Biochemist: This site on Gar1, an H/ACA RNA-protein complex protein from Nitrososphaerota, mixes greasy side chains with charges of both signs, spread over strands and loops. How can an 87-residue minibinder cover the grease without stranding a charge?

The target is: MEEVGTVLRRARSGMVIVKLKREPKEGQVLCDSKGRPVGKVVEVFGPVRSPYASLMPKTDRVEGLLGEKVFTRD

The starting binder is: SARREFLEQIEGLSPDALRELMRAIRAFLAGRISEDEFERIRNEPMAPLFRPPSRAAAMSPALRRDRAEVDRESFQRFIRLARAVLQ

Predicted complex (target, then binder):
Amino acid sequence: MEEVGTVLRRARSGMVIVKLKREPKEGQVLCDSKGRPVGKVVEVFGPVRSPYASLMPKTDRVEGLLGEKVFTRD
Amino acid sequence: SARREFLEQIEGLSPDALRELMRAIRAFLAGRISEDEFERIRNEPMAPLFRPPSRAAAMSPALRRDRAEVDRESFQRFIRLARAVLQ
Repeated sequence: MEEVGTVLRRARSGMVIVKLKREPKEGQVLCDSKGRPVGKVVEVFGPVRSPYASLMPKTDRVEGLLGEKVFTRD
Repeated sequence: SARREFLEQIEGLSPDALRELMRAIRAFLAGRISEDEFERIRNEPMAPLFRPPSRAAAMSPALRRDRAEVDRESFQRFIRLARAVLQ
């Protein structure tokens, strides 16, 4: 697993916002440090060098993930 | 640090874009232009540092709203950095 970024917040839409250190592919599922799914990338936006990603959530415990790292899946 | 983060956010601007941005920042910090006016003026010189909107995002009101929320927060952070570094 490779670190992609950090969970920043949940948007009003329900999407999970991640601050990226590494750009994932559109549609890629990101997971927590234990390999559990967090969300699927639907958009990368913002700064070119350190963009944000909007994730469609695959967990109902996003608040427990605020500030936590997310990773690529196998 | 605030200085490191500020420099990171403007890294890669051409000399002309940097001059334009700094002029706008100084005008805002001096109170010569409003925050809303500064936001609009800042977008042009900084545009090369930002990703263009995707077609999918343009078609989704929810994604547009999410981006606007994040963009507003980022702009507020930029103002705080500029104040810390340039005042």

Structural biologist: The structures are computed, and each binding change is a model's assessment of the interface, not a measurement. Every step mutates the parent, the best binder so far, which is replaced only by a predicted improvement.

Biochemist: First come L49Y and D66V. Binder Leu49 makes a backbone hydrogen bond with target Val48, while Asp66 touches target Ala11 and hydrogen-bonds to Ser13. Is this a predicted downgrade?

Structural biologist: Yes, a large one, with no reliable pose. Valine's side chain cannot hydrogen-bond, but either mutation could be responsible.

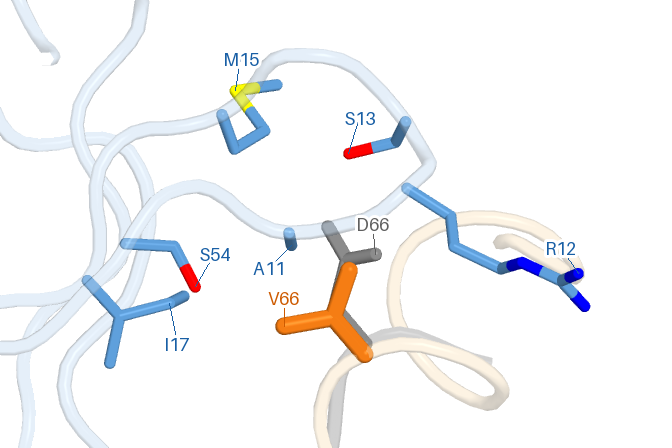
D66V overlaid on the parent's pose near target Ala11 and Ser13, with the old side chain gray, the new orange and target residues blue. Only one of the repeated predictions is pictured each time, with dashes for its possible hydrogen bonds; the discussion ignores those that don't recur across predictions.

Biochemist: Val70, in the binder's fifth helix, rests against target Ile17, Phe45 and Tyr52. Does V70A strengthen, weaken or preserve predicted binding?

Structural biologist: Weakens it greatly, and the binder's placement becomes uncertain. Alanine is probably too small to fill that hydrophobic patch.

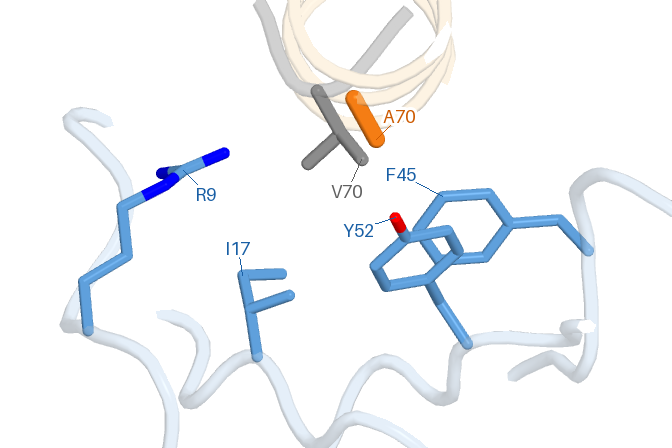
V70A beside target Ile17, Phe45 and Tyr52.

Biochemist: On that helix, Arg67 lies against target Phe45 and forms a salt bridge with Glu43; Glu73 bridges to target Arg9. After R67M and E73A, is modelled binding more or less avid?

Structural biologist: Far less avid, it seems, without a dependable pose. Both charges go at once, so their contributions can't be separated.

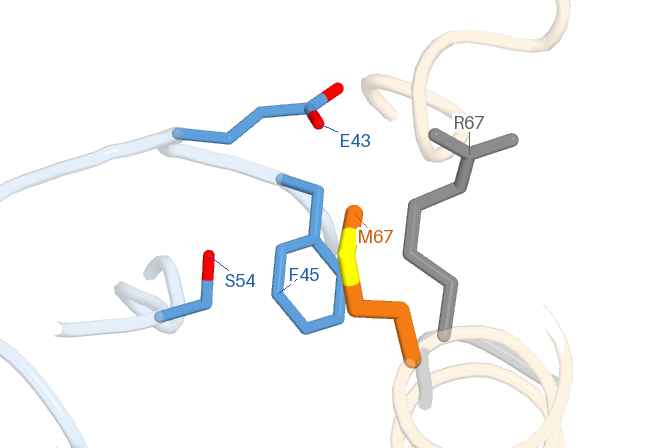
R67M beside target Glu43 and Phe45.

Biochemist: Binder Ala62 only grazes target Ser13. Does A62R retain less predicted affinity than the parent?

Structural biologist: No, about the same. Arginine rests on Ser13, but binder Leu63 shifts from target Met15 to Glu43, among other rearrangements. Gains and losses may cancel.

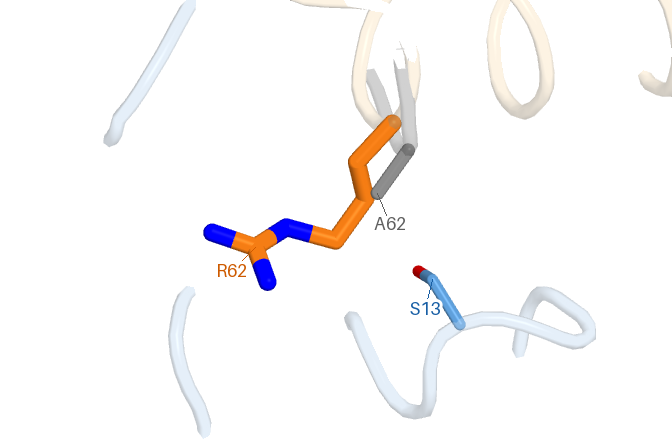
A62R beside target Ser13.

Biochemist: Next are E11D and A57Q. The binder's loop residue Glu11 pairs with target Arg49, and Ala57 touches target Glu43. Should we expect a downgrade?

Structural biologist: No, essentially a lateral move. Asp11 keeps the salt bridge. Gln57 hydrogen-bonds to Glu43 while binder Arg67 loses its bridge there, perhaps just exchanging partners.

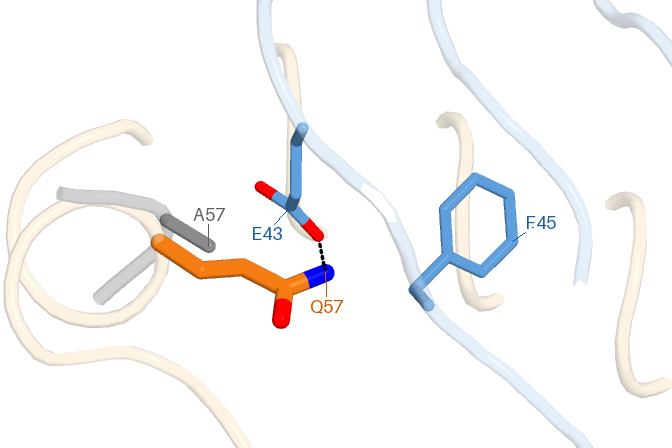
A57Q beside target Glu43 and Phe45.

Biochemist: Binder Phe50, in a loop, covers target Gly46 and Pro47. What is your estimate for F50V?

Structural biologist: It weakens predicted binding and leaves the pose unsettled. A broad ring probably covers glycine and proline better than a short, branched side chain.

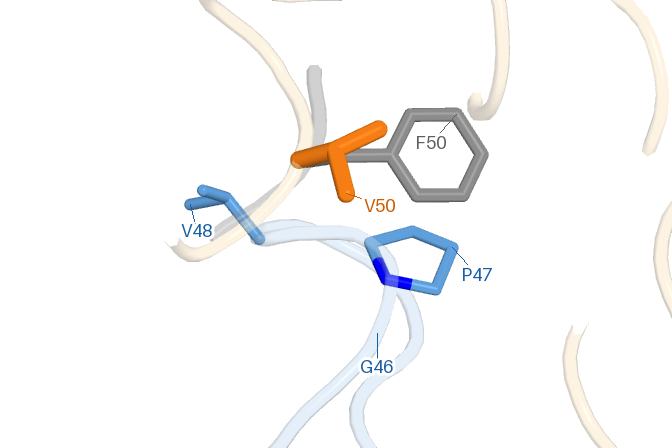
F50V beside target Gly46 and Pro47.

Biochemist: R67A and E73V replace the partners of target Glu43 and Arg9. Does the modelled binder hold more or less avidly?

Structural biologist: Much less avidly, with no trustworthy placement. Nonpolar replacements presumably leave those target charges unpaired, though again neither mutation is isolated.

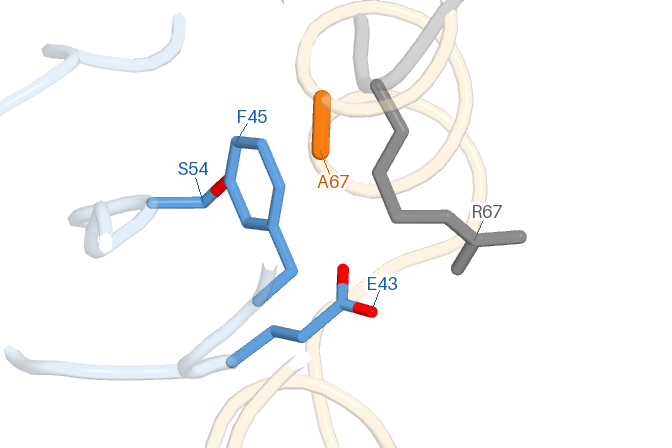
R67A overlaid on the parent's pose near target Glu43 and Phe45.

Biochemist: Now L63I and E73Q, where leucine contacts target Met15 and glutamate pairs with target Arg9. Is less affinity predicted?

Structural biologist: Yes, less. Ile63 leaves Met15 and merely brushes target Val42 and Glu43, while Gln73 hydrogen-bonds to Arg9 without a complementary charge. Either change could explain it.

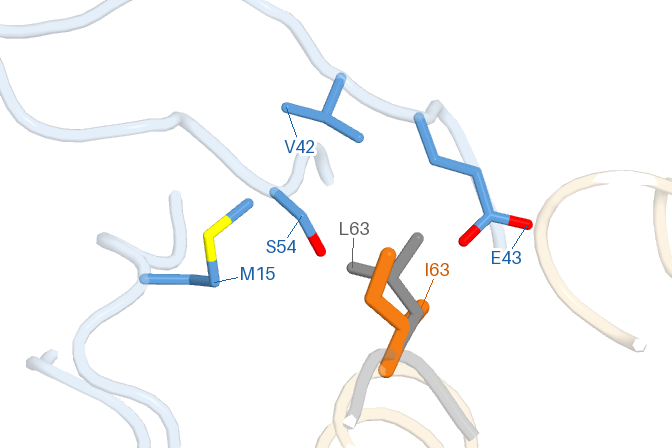
L63I among target Met15, Val42 and Glu43.

Biochemist: Binder Arg51 lies along target Val44 through Val48, bridges to Glu23 and makes a backbone hydrogen bond with Gly46. Is R51P a predicted downgrade?

Structural biologist: Yes, a severe one, with no convincing pose. Proline lacks a backbone NH, restricts the loop and cannot reach Glu23, all plausible costs.

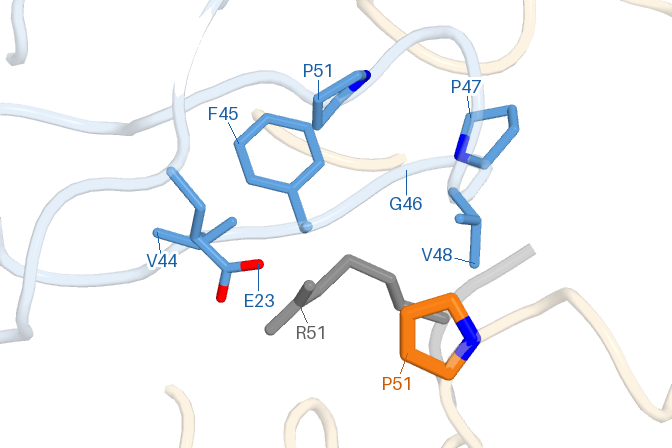
R51P beside target Glu23, Phe45 and Gly46.

Biochemist: Consider M59R and E69D. Binder Met59 has no consistent target contact; Glu69 bridges to target Arg9 and touches Arg12. Is predicted binding strengthened, weakened or preserved?

Structural biologist: Strengthened, and both mutations enter the parent. Asp69 bridges to Arg12 instead, and binder Asp66 adds a hydrogen bond to target Ser13's backbone. The shorter acid may suit that loop, though Arg59, still without a steady contact, could contribute.

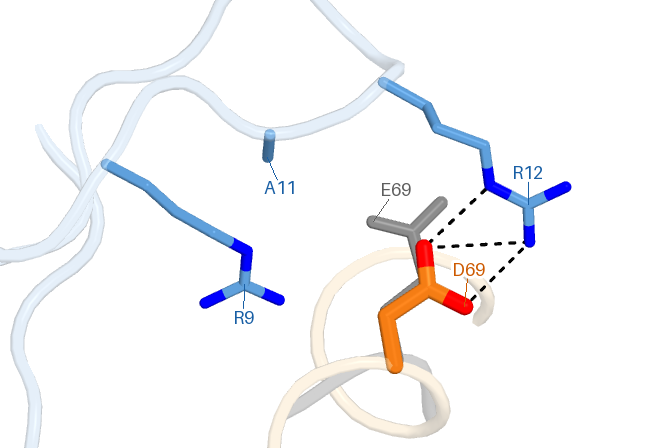
E69D beside target Arg9 and Arg12.

Biochemist: R51K changes the residue spanning target Glu23 and Gly46, and S74N changes a serine hydrogen-bonded to target Tyr52. More or less avid in the model?

Structural biologist: More avid, it seems, so both are carried forward. Lys51 keeps the salt bridge and backbone bond, trading contact with target Pro47 for Pro51. Asn74 keeps its hydrogen bond and also lies against Tyr52. Either could improve the fit.

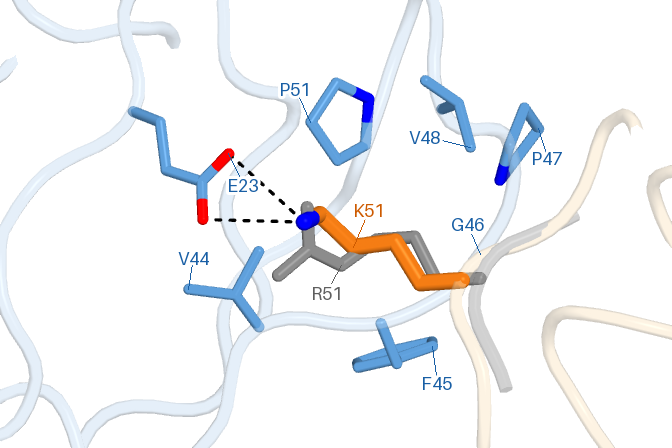
R51K among target Glu23, Gly46 and Pro51.

Biochemist: Binder Asp66 now bonds to both the side chain and backbone of target Ser13. Does D66N retain less predicted affinity?

Structural biologist: Yes, far less, and the pose is unreliable. Asparagine is nearly the same size, so the carboxylate probably matters: it accepts hydrogen bonds through both oxygens and sits near target Arg12. That also fits the step containing D66V.

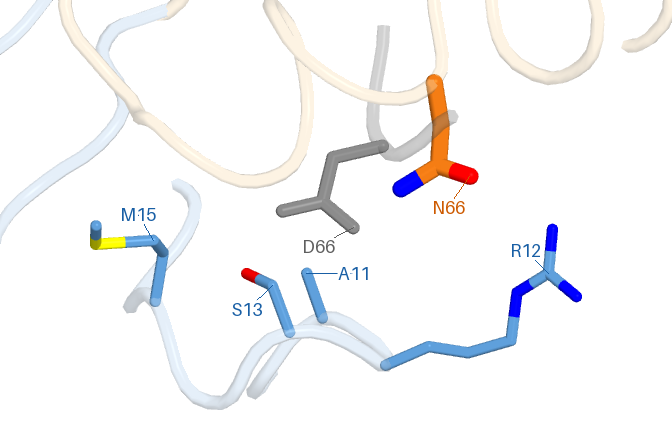
D66N overlaid on the parent's pose near target Arg12 and Ser13.

Biochemist: Take E11D with L49F, at the salt bridge to target Arg49 and the backbone bond to target Val48. Is this a computed downgrade?

Structural biologist: Yes, a large one, yet both interactions survive, so the contacts don't explain it. E11D was tolerated alongside A57Q, which casts suspicion on the aromatic at 49 without proving it.

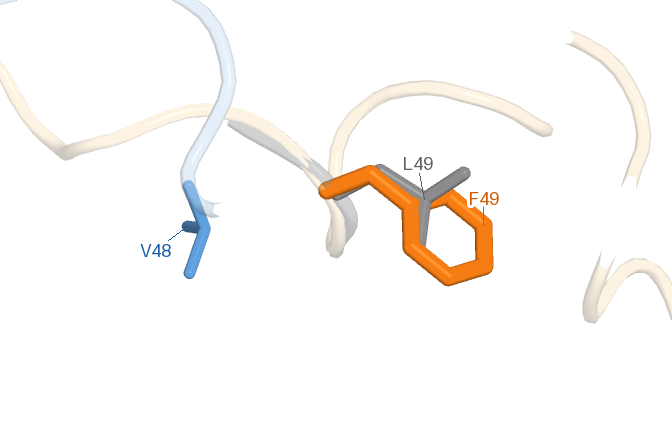
L49F beside target Val48.

Biochemist: Binder Asn74 touches and hydrogen-bonds to target Tyr52. What does N74M do to estimated binding?

Structural biologist: Preserves it, so asparagine stays. Methionine gives up the hydrogen bond but contacts target Pro47 as well as Tyr52, and that nonpolar contact may compensate.

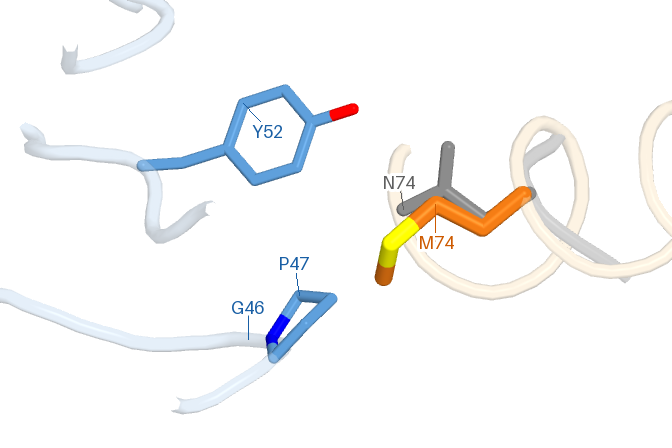
N74M beside target Pro47 and Tyr52.

Biochemist: Binder Lys51 pairs with target Glu23 and lies along Val44 and Phe45. After K51Y, is predicted binding more or less avid?

Structural biologist: Apparently neither, and lysine remains. Tyrosine hydrogen-bonds to Glu23, covers much the same surface and keeps the backbone bond to target Gly46. Reach and backbone pairing seem to matter more here than charge.

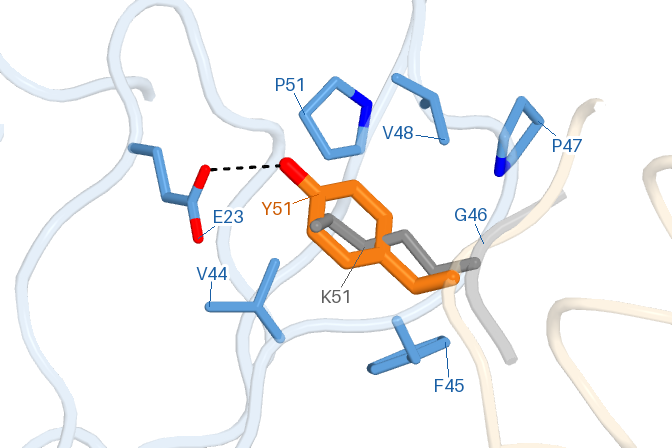
K51Y among target Glu23, Phe45 and Gly46.

Biochemist: Next, A56Q and R67Q. Binder Ala56 has no lasting target contact, whereas Arg67 engages target Glu43 and Phe45. Is less affinity expected?

Structural biologist: Yes, much less. Gln67 keeps Phe45 but loses Glu43, and Gln56 only skims the target. The missing salt bridge is a likely cause, though not an isolated one.

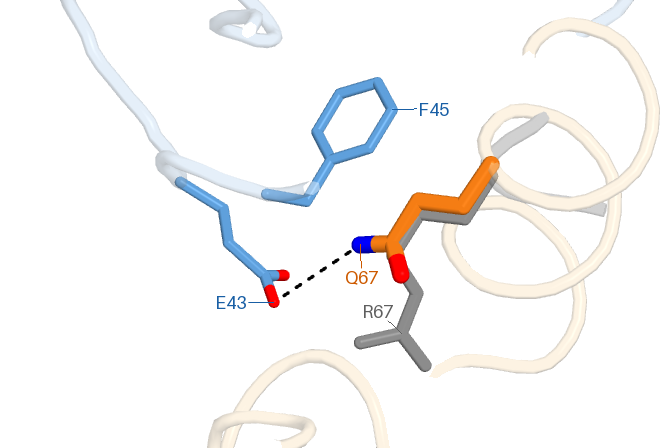
R67Q beside target Glu43 and Phe45.

Biochemist: What about R67Q with D69E, changing the partners of target Glu43 and Arg12? A predicted downgrade?

Structural biologist: Yes, a downgrade. Gln67 hydrogen-bonds to Glu43 this time. Glu69 returns to target Arg9, and binder Asp66 loses its bond to target Ser13's backbone. That reverses the earlier shift, suggesting that side-chain length at 69 influences the fit around this loop, but R67Q may share the cost.

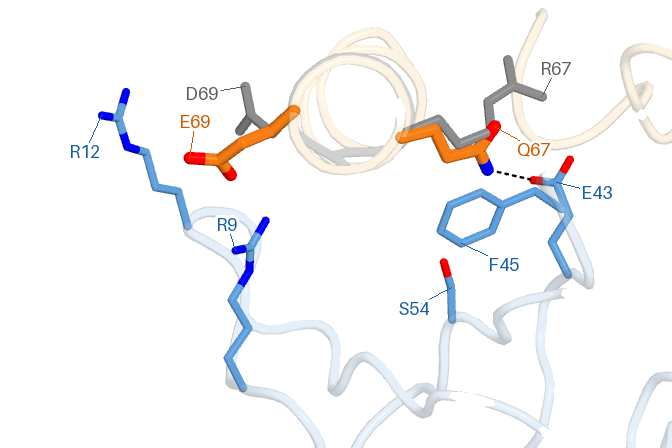
R67Q and D69E with target Arg9, Arg12, Glu43 and Phe45.

Biochemist: P48E replaces a proline at the fringe of target Val48, and R67H replaces the arginine on target Glu43 and Phe45. Your estimate for binding?

Structural biologist: Greatly weakened, by this estimate. Glu48 makes no steady contact. His67 touches both partners and hydrogen-bonds to Glu43, but, being mostly neutral, may substitute poorly for arginine. Losing the proline could also disturb the binder's third helix.

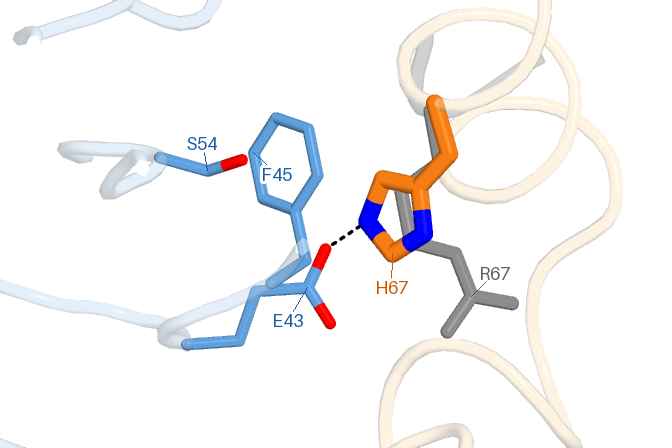
R67H beside target Glu43 and Phe45.

Biochemist: Asp71, in the binder's fifth helix, makes no regular target contact. After D71L, is modelled binding more or less avid?

Structural biologist: More avid, it seems, and the mutation is kept. Leu71 settles against target Phe45, and binder Val70 regains contact with target Ile17. Replacing a charge with leucine probably extends the hydrophobic cover over that ring.

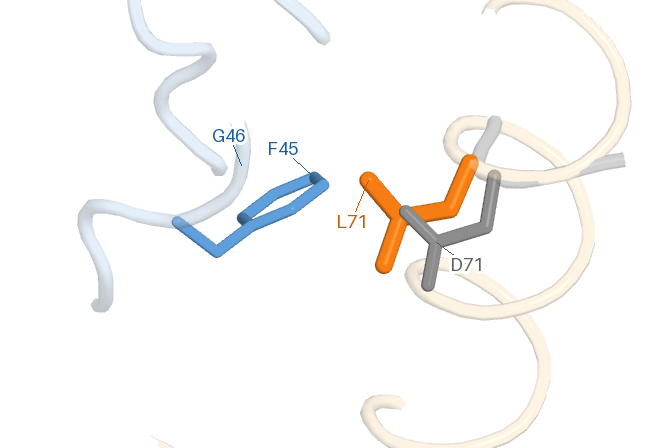
D71L beside target Phe45 and Gly46.

Biochemist: Which design comes out best overall?

Structural biologist: That one, carrying R51K, M59R, E69D, D71L and S74N. It is predicted to bind far better than the start, with a confidently modelled interface.

Its sequence is: SARREFLEQIEGLSPDALRELMRAIRAFLAGRISEDEFERIRNEPMAPLFKPPSRAAARSPALRRDRADVLRENFQRFIRLARAVLQ

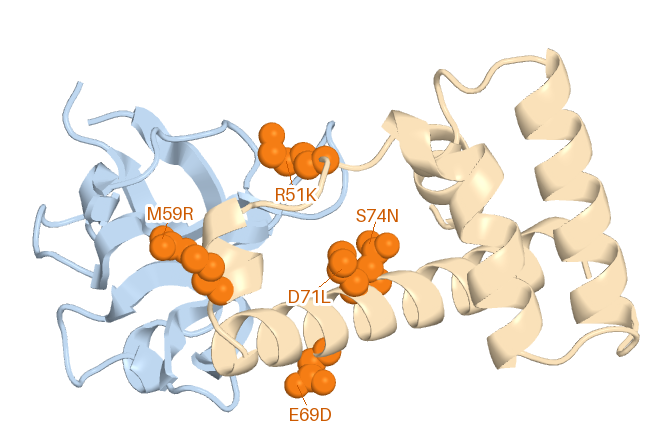
The final complex, with the target pale blue, the binder pale orange and side chains that differ from the start as orange spheres.

Biochemist: So what does this target want from a binder?

Structural biologist: The predictions favor a hydrophobic center with matched charges around it. Binder Val70 and Leu71 cover the patch around target Phe45, and Phe50 covers target Gly46 and Pro47. Position 51 wants a long side chain reaching target Glu23 and a backbone able to bond with Gly46. Position 74 accepts polar or nonpolar contact with target Tyr52.

Around that center, they favor Asp66 at target Ser13. They also favor Arg67 at target Glu43, Asp69 at Arg12 and Glu73 at Arg9, although those positions only changed alongside others. Avoid shrinking 50 or 70, proline at 51, neutralizing 66, 67 or 73, and, more tentatively, aromatics at 49.